# Designing a minibinder against a PRC-barrel protein

The target was a PRC-barrel domain-containing protein from the DPANN group.

Target sequence: MASKKFAIAKQLGGKRVITNKGEEIGRLSDMLIEEKSGKIDALLIEPNRESKLARNLATHDKLAIVPYKSVFAVSDVIVVDESLLA

Starting minibinder: GPPPRRLFRVRLYDEGSEDIIDILIQLKDKSLISEIEERVKNAPDGVWVSMPVTYKGETLAIRAVQEKKRPNEITIELVTVEEAAALAAAEAQ

Structure prediction before any mutation:
């Protein structure tokens, strides 16, 4: 079995990203990984244009930045803690 | 101030997701990371480089690129050796 960290990254590919209050903020596109540690720094998502929260997120090349610390759960979708989004 | 963090940007797609995760494990190998950094540093701005990697008994290719405007970020993808050759030929025009 892959380590918990790497198995989570595999499960994240292409999934929708939804807040703990049910708001869909986007769809996973890329990851930023720290070179030295191999830790996931952030998810880069294609933002949902209908989400005010998604529109207010910082961007990297027009993709919205979701800090990995905000990921609350991974199921059929990625659930993020809205209070941890700047 | 503190030195900027160095990041890999990894694109996720259905076929490559598991392989990208396993490549990240290999990238903790300091010699592999150093070789990627050296090759992108020596390449012209925005030009992809590639290098072979053995993964699960197969020879694949790591492709990497760095834009000089983002000196702390390297974009990585994993492809077959055949795909790497075709992409390199197309890029040479």
């Amino acid at each position: 079995m892959a380590s918990k960290k790497f198995a989570i990254a595999k499960q994240l590919g292409g999934k929708r990203v939804i807040t703990n209050k049910g708001e869909e903020i986007g769809r996973l596109s890329d990851m930023l990984i720290e070179e030295k540690s191999g830790k996931i720094d952030a998810l880069l998502i294609e933002p949902n244009r209908e989400s005010k929260l998604a529109r207010n997120l910082a961007t990297h090349d027009k993709l919205a930045i979701v800090p990995y610390k905000s990921v609350f759960a991974v199921s059929d979708v990625i659930v993020v803690d809205e209070s941890l989004l700047a | 101030g503190p030195p900027p963090r160095r990041l890999f940007r990894v694109r996720l797609y259905d076929e490559g997701s598991e392989d990208i995760i396993d490549i990240l494990i290999q990238l903790k190998d300091k010699s592999l990371i150093s070789e990627i950094e050296e090759r992108v540093k020596n390449a012209p701005d925005g030009v992809w480089v590639s290098m072979p990697v053995t993964y699960k008994g197969e020879t694949l290719a790591i492709r990497a690129v760095q834009e000089k405007k983002r000196p702390n970020e390297i974009t990585i993808e994993l492809v077959t050796v055949e795909e790497a050759a075709a992409l390199a030929a197309a890029e040479a025009q």

All structures and binding effects described here were predicted by computation, and none was measured.

## Candidate 1

L24A with E73P ranked far worse than the starting design, the first incumbent, and could not be placed reliably on the target. Binder Leu24, in helix 1, had rested against target Ile33, while Glu73, in strand 4, hydrogen-bonded to target His60. Alanine shortens the hydrophobic contact, and proline lacks the carboxylate and suits strands poorly.

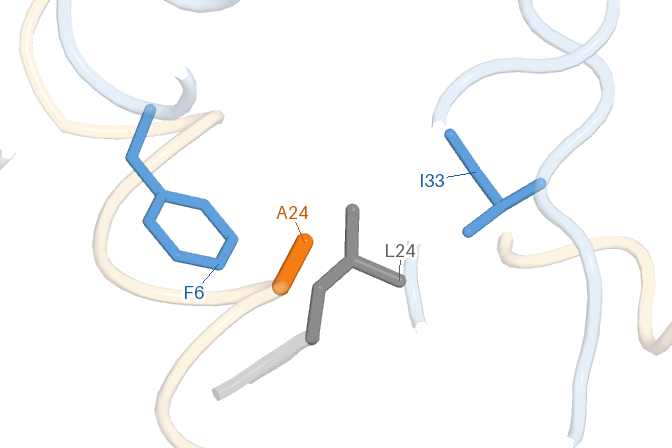
L24A overlaid on the earlier pose near target Phe6 and Ile33, with the old side chain gray, the new orange and target residues blue. Dashes in these pictures mark polar contacts in a single prediction; the text counts only contacts that most of the models share.

## Candidate 2

R6Q and R9Y together were predicted to be very harmful, leaving the binding mode uncertain. Both arginines sat in binder strand 1, Arg6 forming a salt bridge with target Glu35, and Arg9 with target Asp30 and Asp61. Neutral replacements probably left these acids without partners.

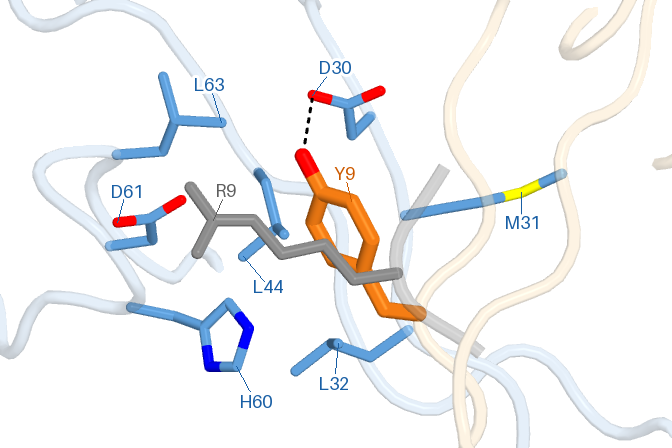
R9Y among target Asp30, Leu32, Leu44 and Asp61.

## Candidate 3

The calculation strongly disfavored I33L with R70M and found no dependable pose. Binder Ile33, in helix 2, had leaned on target Glu35, and the loop residue Arg70 had paired with target Asp61. Methionine cannot make that salt bridge, though the reshaped helix contact may also have mattered.

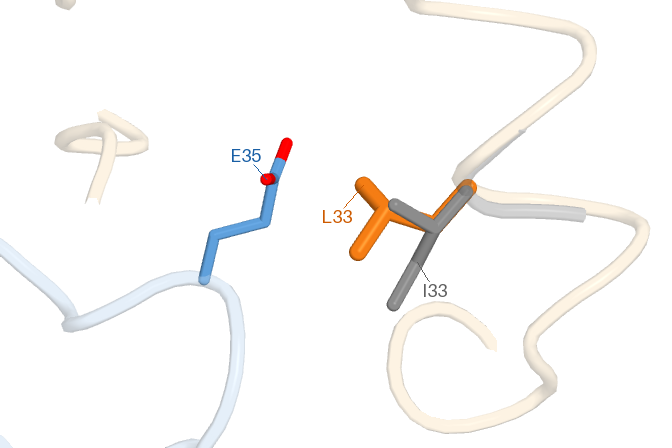
I33L overlaid on the earlier pose beside target Glu35.

## Candidate 4

K28L plus A85K ranked much worse, with no convincing complex. Binder Lys28, in helix 1, had only grazed target Ser37 and Gly38, and Ala85, in helix 3, had no stable target contact. The contacts do not explain this loss.

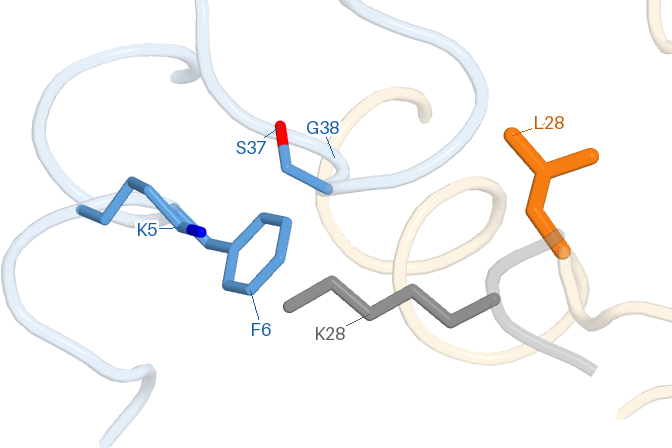
K28L overlaid on the earlier pose near target Phe6, Ser37 and Gly38.

## Candidate 5

Combining R9Y with E37Y was predicted to be highly harmful, and the pose was unresolved. Removing binder Glu37 from helix 2 should have relieved repulsion with target Glu35, but any relief was apparently outweighed, plausibly by losing the Arg9 salt bridges again.

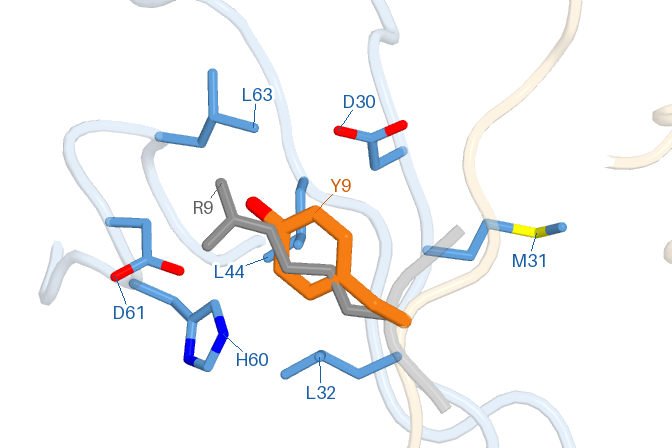
R9Y near target Asp30, His60 and Asp61.

## Candidate 6

F8Y, S17P, I25N and K28F ranked worse and gave no trustworthy pose. Binder Phe8 had lain against target Glu35 and bonded to target Ile33 through the backbone, which tyrosine could also do. The other sites, all in helix 1, had little or no target contact, so proline and asparagine may instead have unsettled the helix.

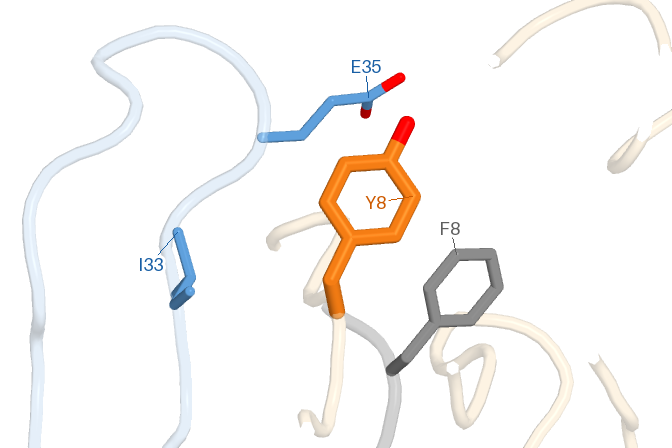
F8Y beside target Ile33 and Glu35.

## Candidate 7

L7F with F8L was predicted to be helpful and became the incumbent. In binder strand 1, Phe7 kept leucine's contact with target Glu34 and also reached Asp41. Leu8 gave up touching target Glu35 but retained the backbone hydrogen bond to Ile33. The broader ring at position 7 may explain the gain, although neither replacement was tested alone.

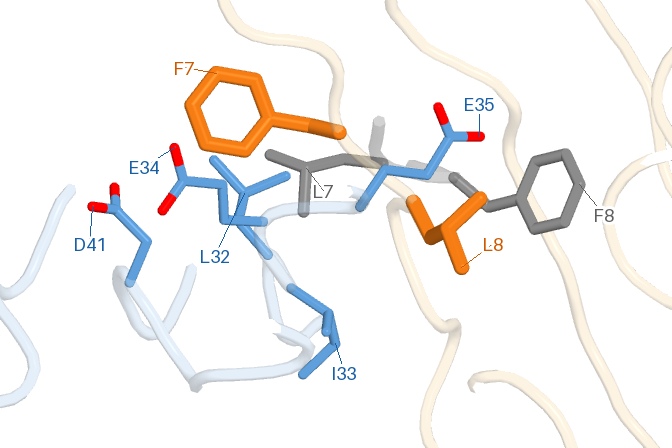
L7F and F8L along target Leu32 through Glu35, and Asp41.

## Candidate 8

The calculation favored L12I with I21G, and both were carried forward. In the binder loop after strand 1, Ile12 still touched target Leu28 and Met31 and kept the backbone bond to Ser29, while its packing moved from Asp30 to Ser29. Position 21 had no persistent target contact either way. Isoleucine may fit this partly hydrophobic patch better, but the evidence is thin.

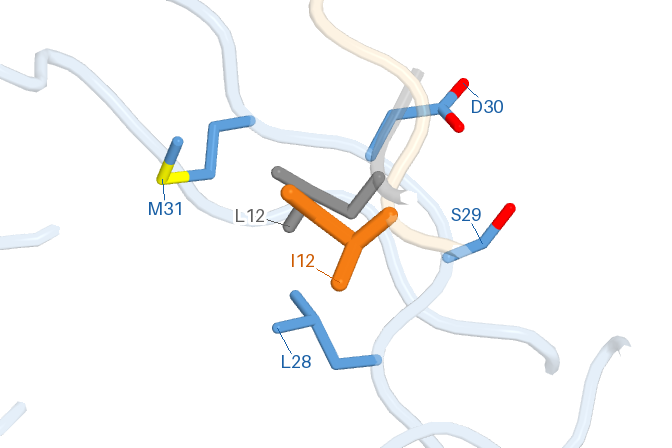
L12I against target Leu28, Ser29, Asp30 and Met31.

## Candidate 9

Y13T and K28Y ranked about level with the incumbent and were not kept. Binder position 13 lost its contact with target Ala9. Meanwhile the pose shifted: Tyr28 met target Phe6 and Gly38 and hydrogen-bonded to the Glu35 backbone, and binder Leu8 reached Glu35. Gains and losses may have cancelled.

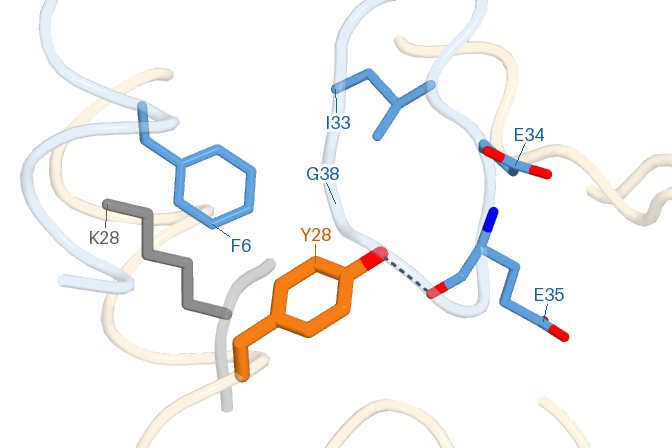
K28Y near target Phe6, Glu35 and Gly38, with the old binder overlaid on the new pose.

## Candidate 10

R5M, R9Q, D22M and L27K were heavily disfavored, with no reliable placement. Gone were the salt bridges from binder Arg5 to target Glu34 and Asp41, from Arg9 to target Asp30 and Asp61, and from Asp22 to target Lys5. Lys27 also put a charge where leucine had brushed target Ile33. Lost charge pairing is a likely cause.

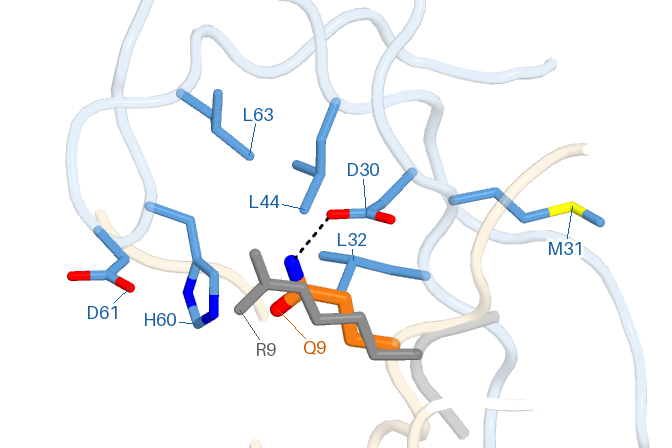
R9Q among target Asp30, Leu44 and Asp61.

## Candidate 11

R6A with V10T ranked far worse, and its pose was uncertain. Alanine cannot replace binder Arg6's salt bridge to target Glu35. Val10, also in strand 1, had nestled against target Met31 and Ile33, where threonine's hydroxyl would probably be unwelcome.

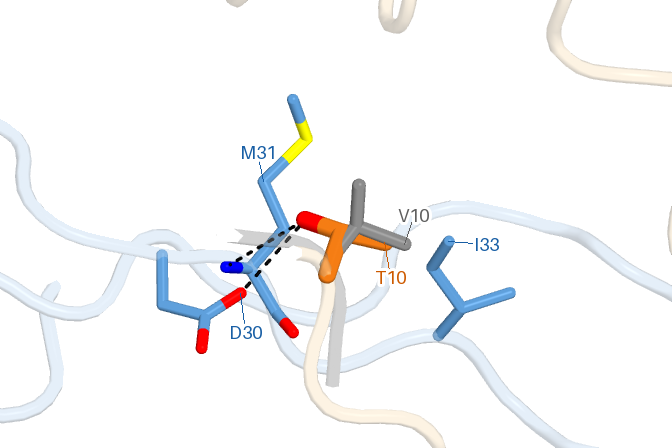
V10T beside target Asp30, Met31 and Ile33.

## Candidate 12

K30Q plus T80V was predicted to be very harmful. Binder Lys30, in helix 1, had hydrogen-bonded to the target Glu35 backbone, which glutamine failed to do, while Val80 merely skimmed target Lys5. Binder Val10 also lost target Ile33, and binder Ile33 lost target Glu35. New contacts from binder Arg11 and Glu15 apparently did not compensate.

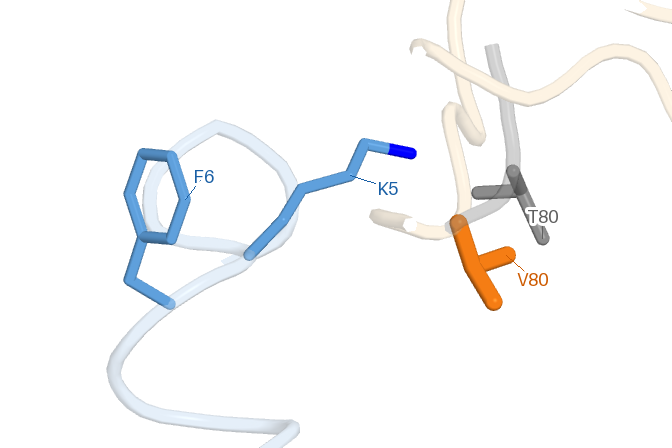
T80V near target Lys5 and Phe6.

## Candidate 13

L8R and I12F ranked much worse. Both binder residues kept their backbone bonds, Arg8 touched target Glu35, and Phe12 traded packing with target Ser29 for Asp30. However, the pose moved, again separating binder Val10 from target Ile33 and binder Ile33 from target Glu35. The bulkier side chains may have disturbed the strand's fit.

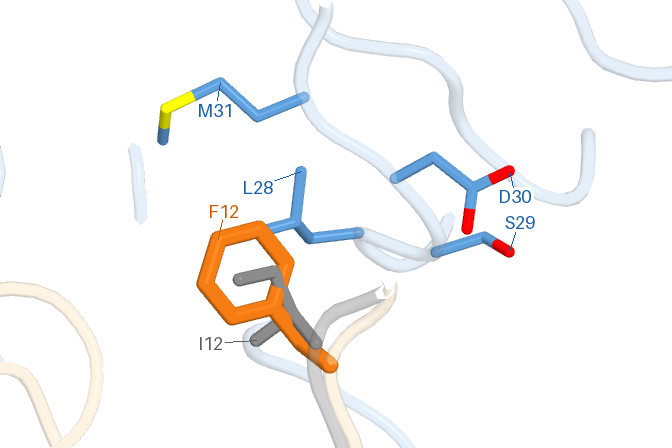
I12F against target Leu28, Ser29, Asp30 and Met31.

## Candidate 14

Y13T, G16F, I25A and K28Y ranked better, making this the incumbent. In a shifted pose, binder Tyr28 lay against target Phe6, Glu35 and Gly38 and bonded to the Glu35 backbone, while Ala25 met target Ala2 and Ser3. Thr13 and Phe16 had no lasting target contact. Binder Arg9 exchanged target Leu32 for His60, and Ile20 left target Met31.

Since Y13T and K28Y had been neutral in candidate 9, the improvement required G16F, I25A or both. Small Ala25 may have let helix 1 settle closer to the target.

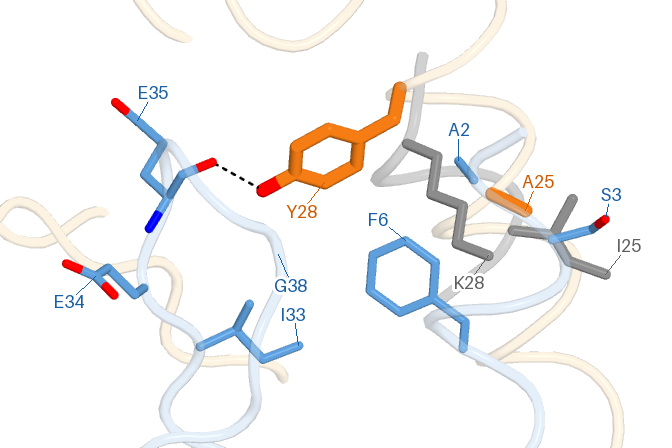
K28Y and I25A near target Ala2, Ser3, Phe6 and Glu35, with the old binder overlaid on the new pose.

## Candidate 15

R39K with E83R was predicted to be harmless but brought no gain, so the incumbent stayed. These binder positions, in helices 2 and 3, did not steadily touch the target before or after, which probably explains their tolerance.

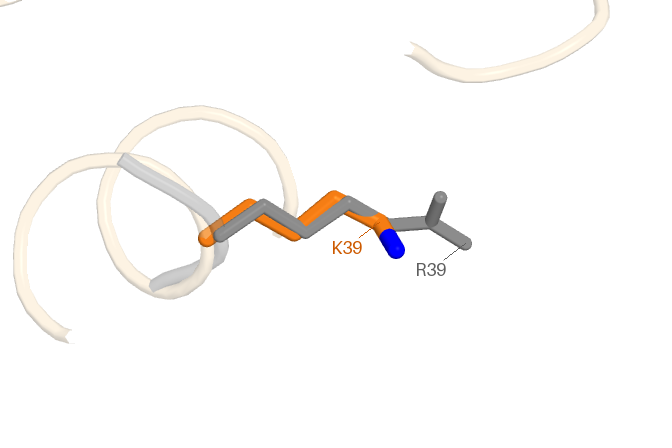
R39K, with no target residue close enough to draw.

## Candidate 16

The calculation strongly disfavored R5M, R9K, A25Y and D29N. Binder Met5 touched target Glu34 but lost arginine's salt bridges. Lys9 paired with target Asp61 but no longer with Asp30, suggesting that arginine's broad guanidinium serves this site better than charge alone. Binder Tyr25 added target Phe6, Asn29 lost a faint contact with target Ala2, and Glu73 stopped packing against target His60.

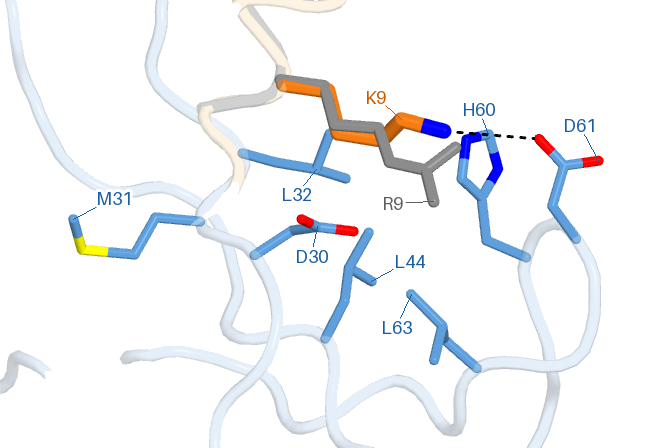
R9K among target Asp30, His60 and Asp61.

## Candidate 17

F7Y, D14E, D29E and E37H left the ranking essentially unchanged and were not adopted. Binder Tyr7 matched phenylalanine's contacts with target Leu32, Glu34 and Asp41. His37 turned a like-charge encounter with target Glu35 into a hydrogen bond, and Glu29 settled against target Ala2. Perhaps offsetting this, salt bridges disappeared between binder position 14 and target Arg27, and between binder Arg5 and target Glu34.

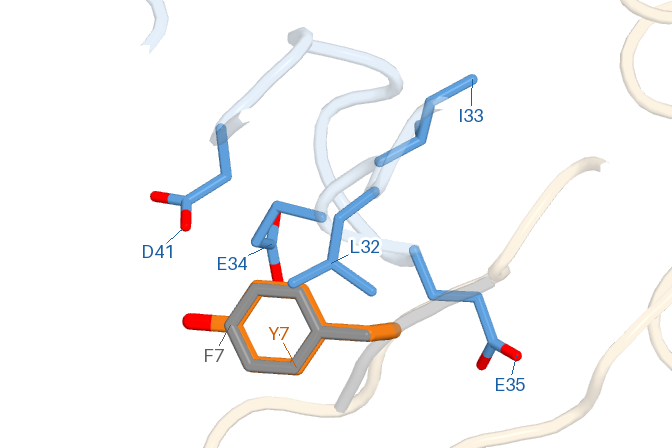
F7Y against target Leu32, Glu34 and Asp41.

## Candidate 18

R6E, L8F, A25M and Y28R ranked far worse. Binder Glu6 kept its backbone bond but now faced target Glu35 with a like charge, while Phe8 preserved leucine's contacts. The pose shifted, Met25 lost target Ala2 and Ser3, and Arg28 gave up tyrosine's contacts for a hydrogen bond to the target Lys36 backbone. Repulsion and a loosened helix 1 could both have contributed.

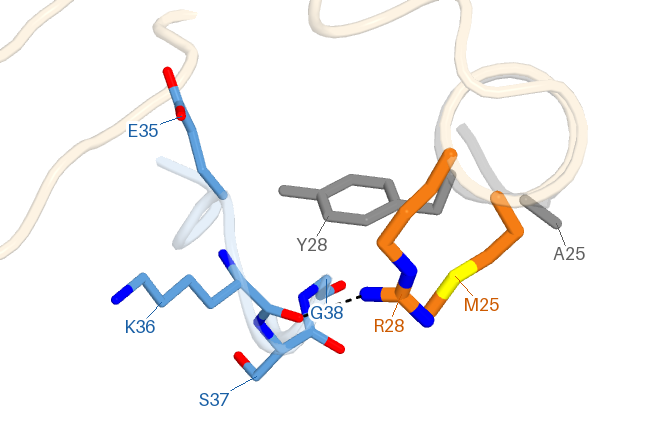
Y28R and A25M near target Glu35 through Gly38, with the old binder overlaid on the new pose.

## Candidate 19

R9A with Y28D was predicted to be severely harmful, yielding no credible pose. Binder Ala9 could not bridge target Asp30 and Asp61, and Asp28 put an acid where the tyrosine ring had lain against target Phe6 and Glu35. Either change could account for the loss.

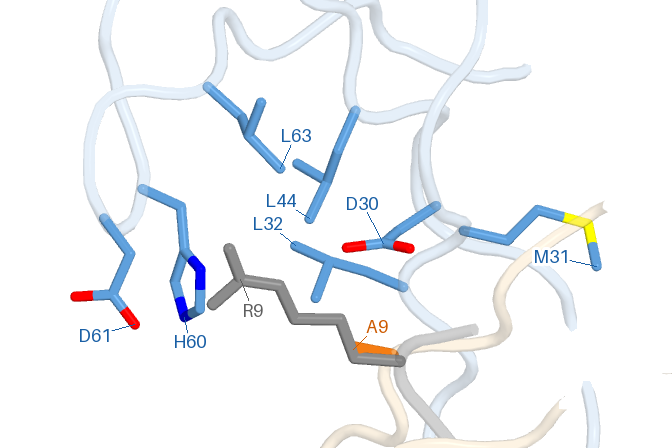
R9A near target Asp30, Leu44 and Asp61.

## What the target wants

Candidate 14 was best overall and ranked far better than the start, with a confidently predicted interface. It carried L7F, F8L, L12I, Y13T, G16F, I21G, I25A and K28Y.

Final sequence: GPPPRRFLRVRITDEFSEDIGDILAQLYDKSLISEIEERVKNAPDGVWVSMPVTYKGETLAIRAVQEKKRPNEITIELVTVEEAAALAAAEAQ

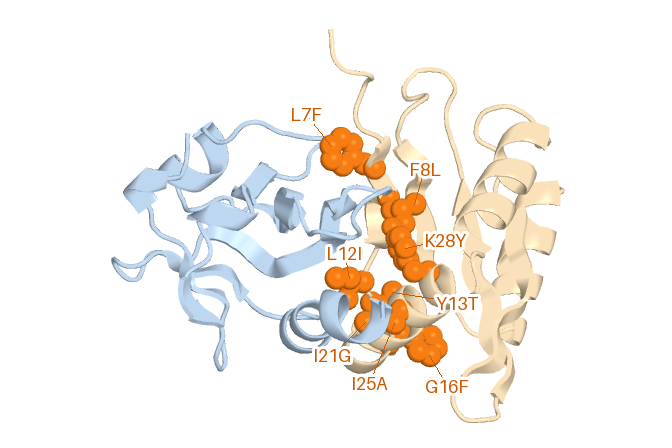
The final complex, with the target pale blue, the binder pale orange and side chains changed from the start as orange spheres.

The predictions favor a binder strand and adjoining loop that hydrogen-bond to the target backbone at Ser29, Met31, Ile33 and Glu35, with arginines meeting the surrounding acids. Binder Arg5 paired with target Glu34 and Asp41, Arg6 with Glu35, Arg9 with Asp30 and Asp61, and Arg70 with Asp61. Every candidate that replaced one of these ranked far worse, although always alongside other changes.

Among these charges, the favored binder had an aromatic ring at 7 and aliphatic side chains at 8, 10 and 12. Its helix 1 offered Leu24 to target Phe6 and Ile33, a small residue at 25, and a tyrosine at 28 that combined packing with a hydrogen bond. At the edges, binder Asp14, Asp22 and Glu73 met target Arg27, Lys10 and His60, respectively.

With the caution that replacements were only tested in groups, the predictions argue against neutralizing or reversing the interface arginines, substituting lysine at 9, adding polarity at 10 or bulk at 12, and putting a charge in place of Tyr28.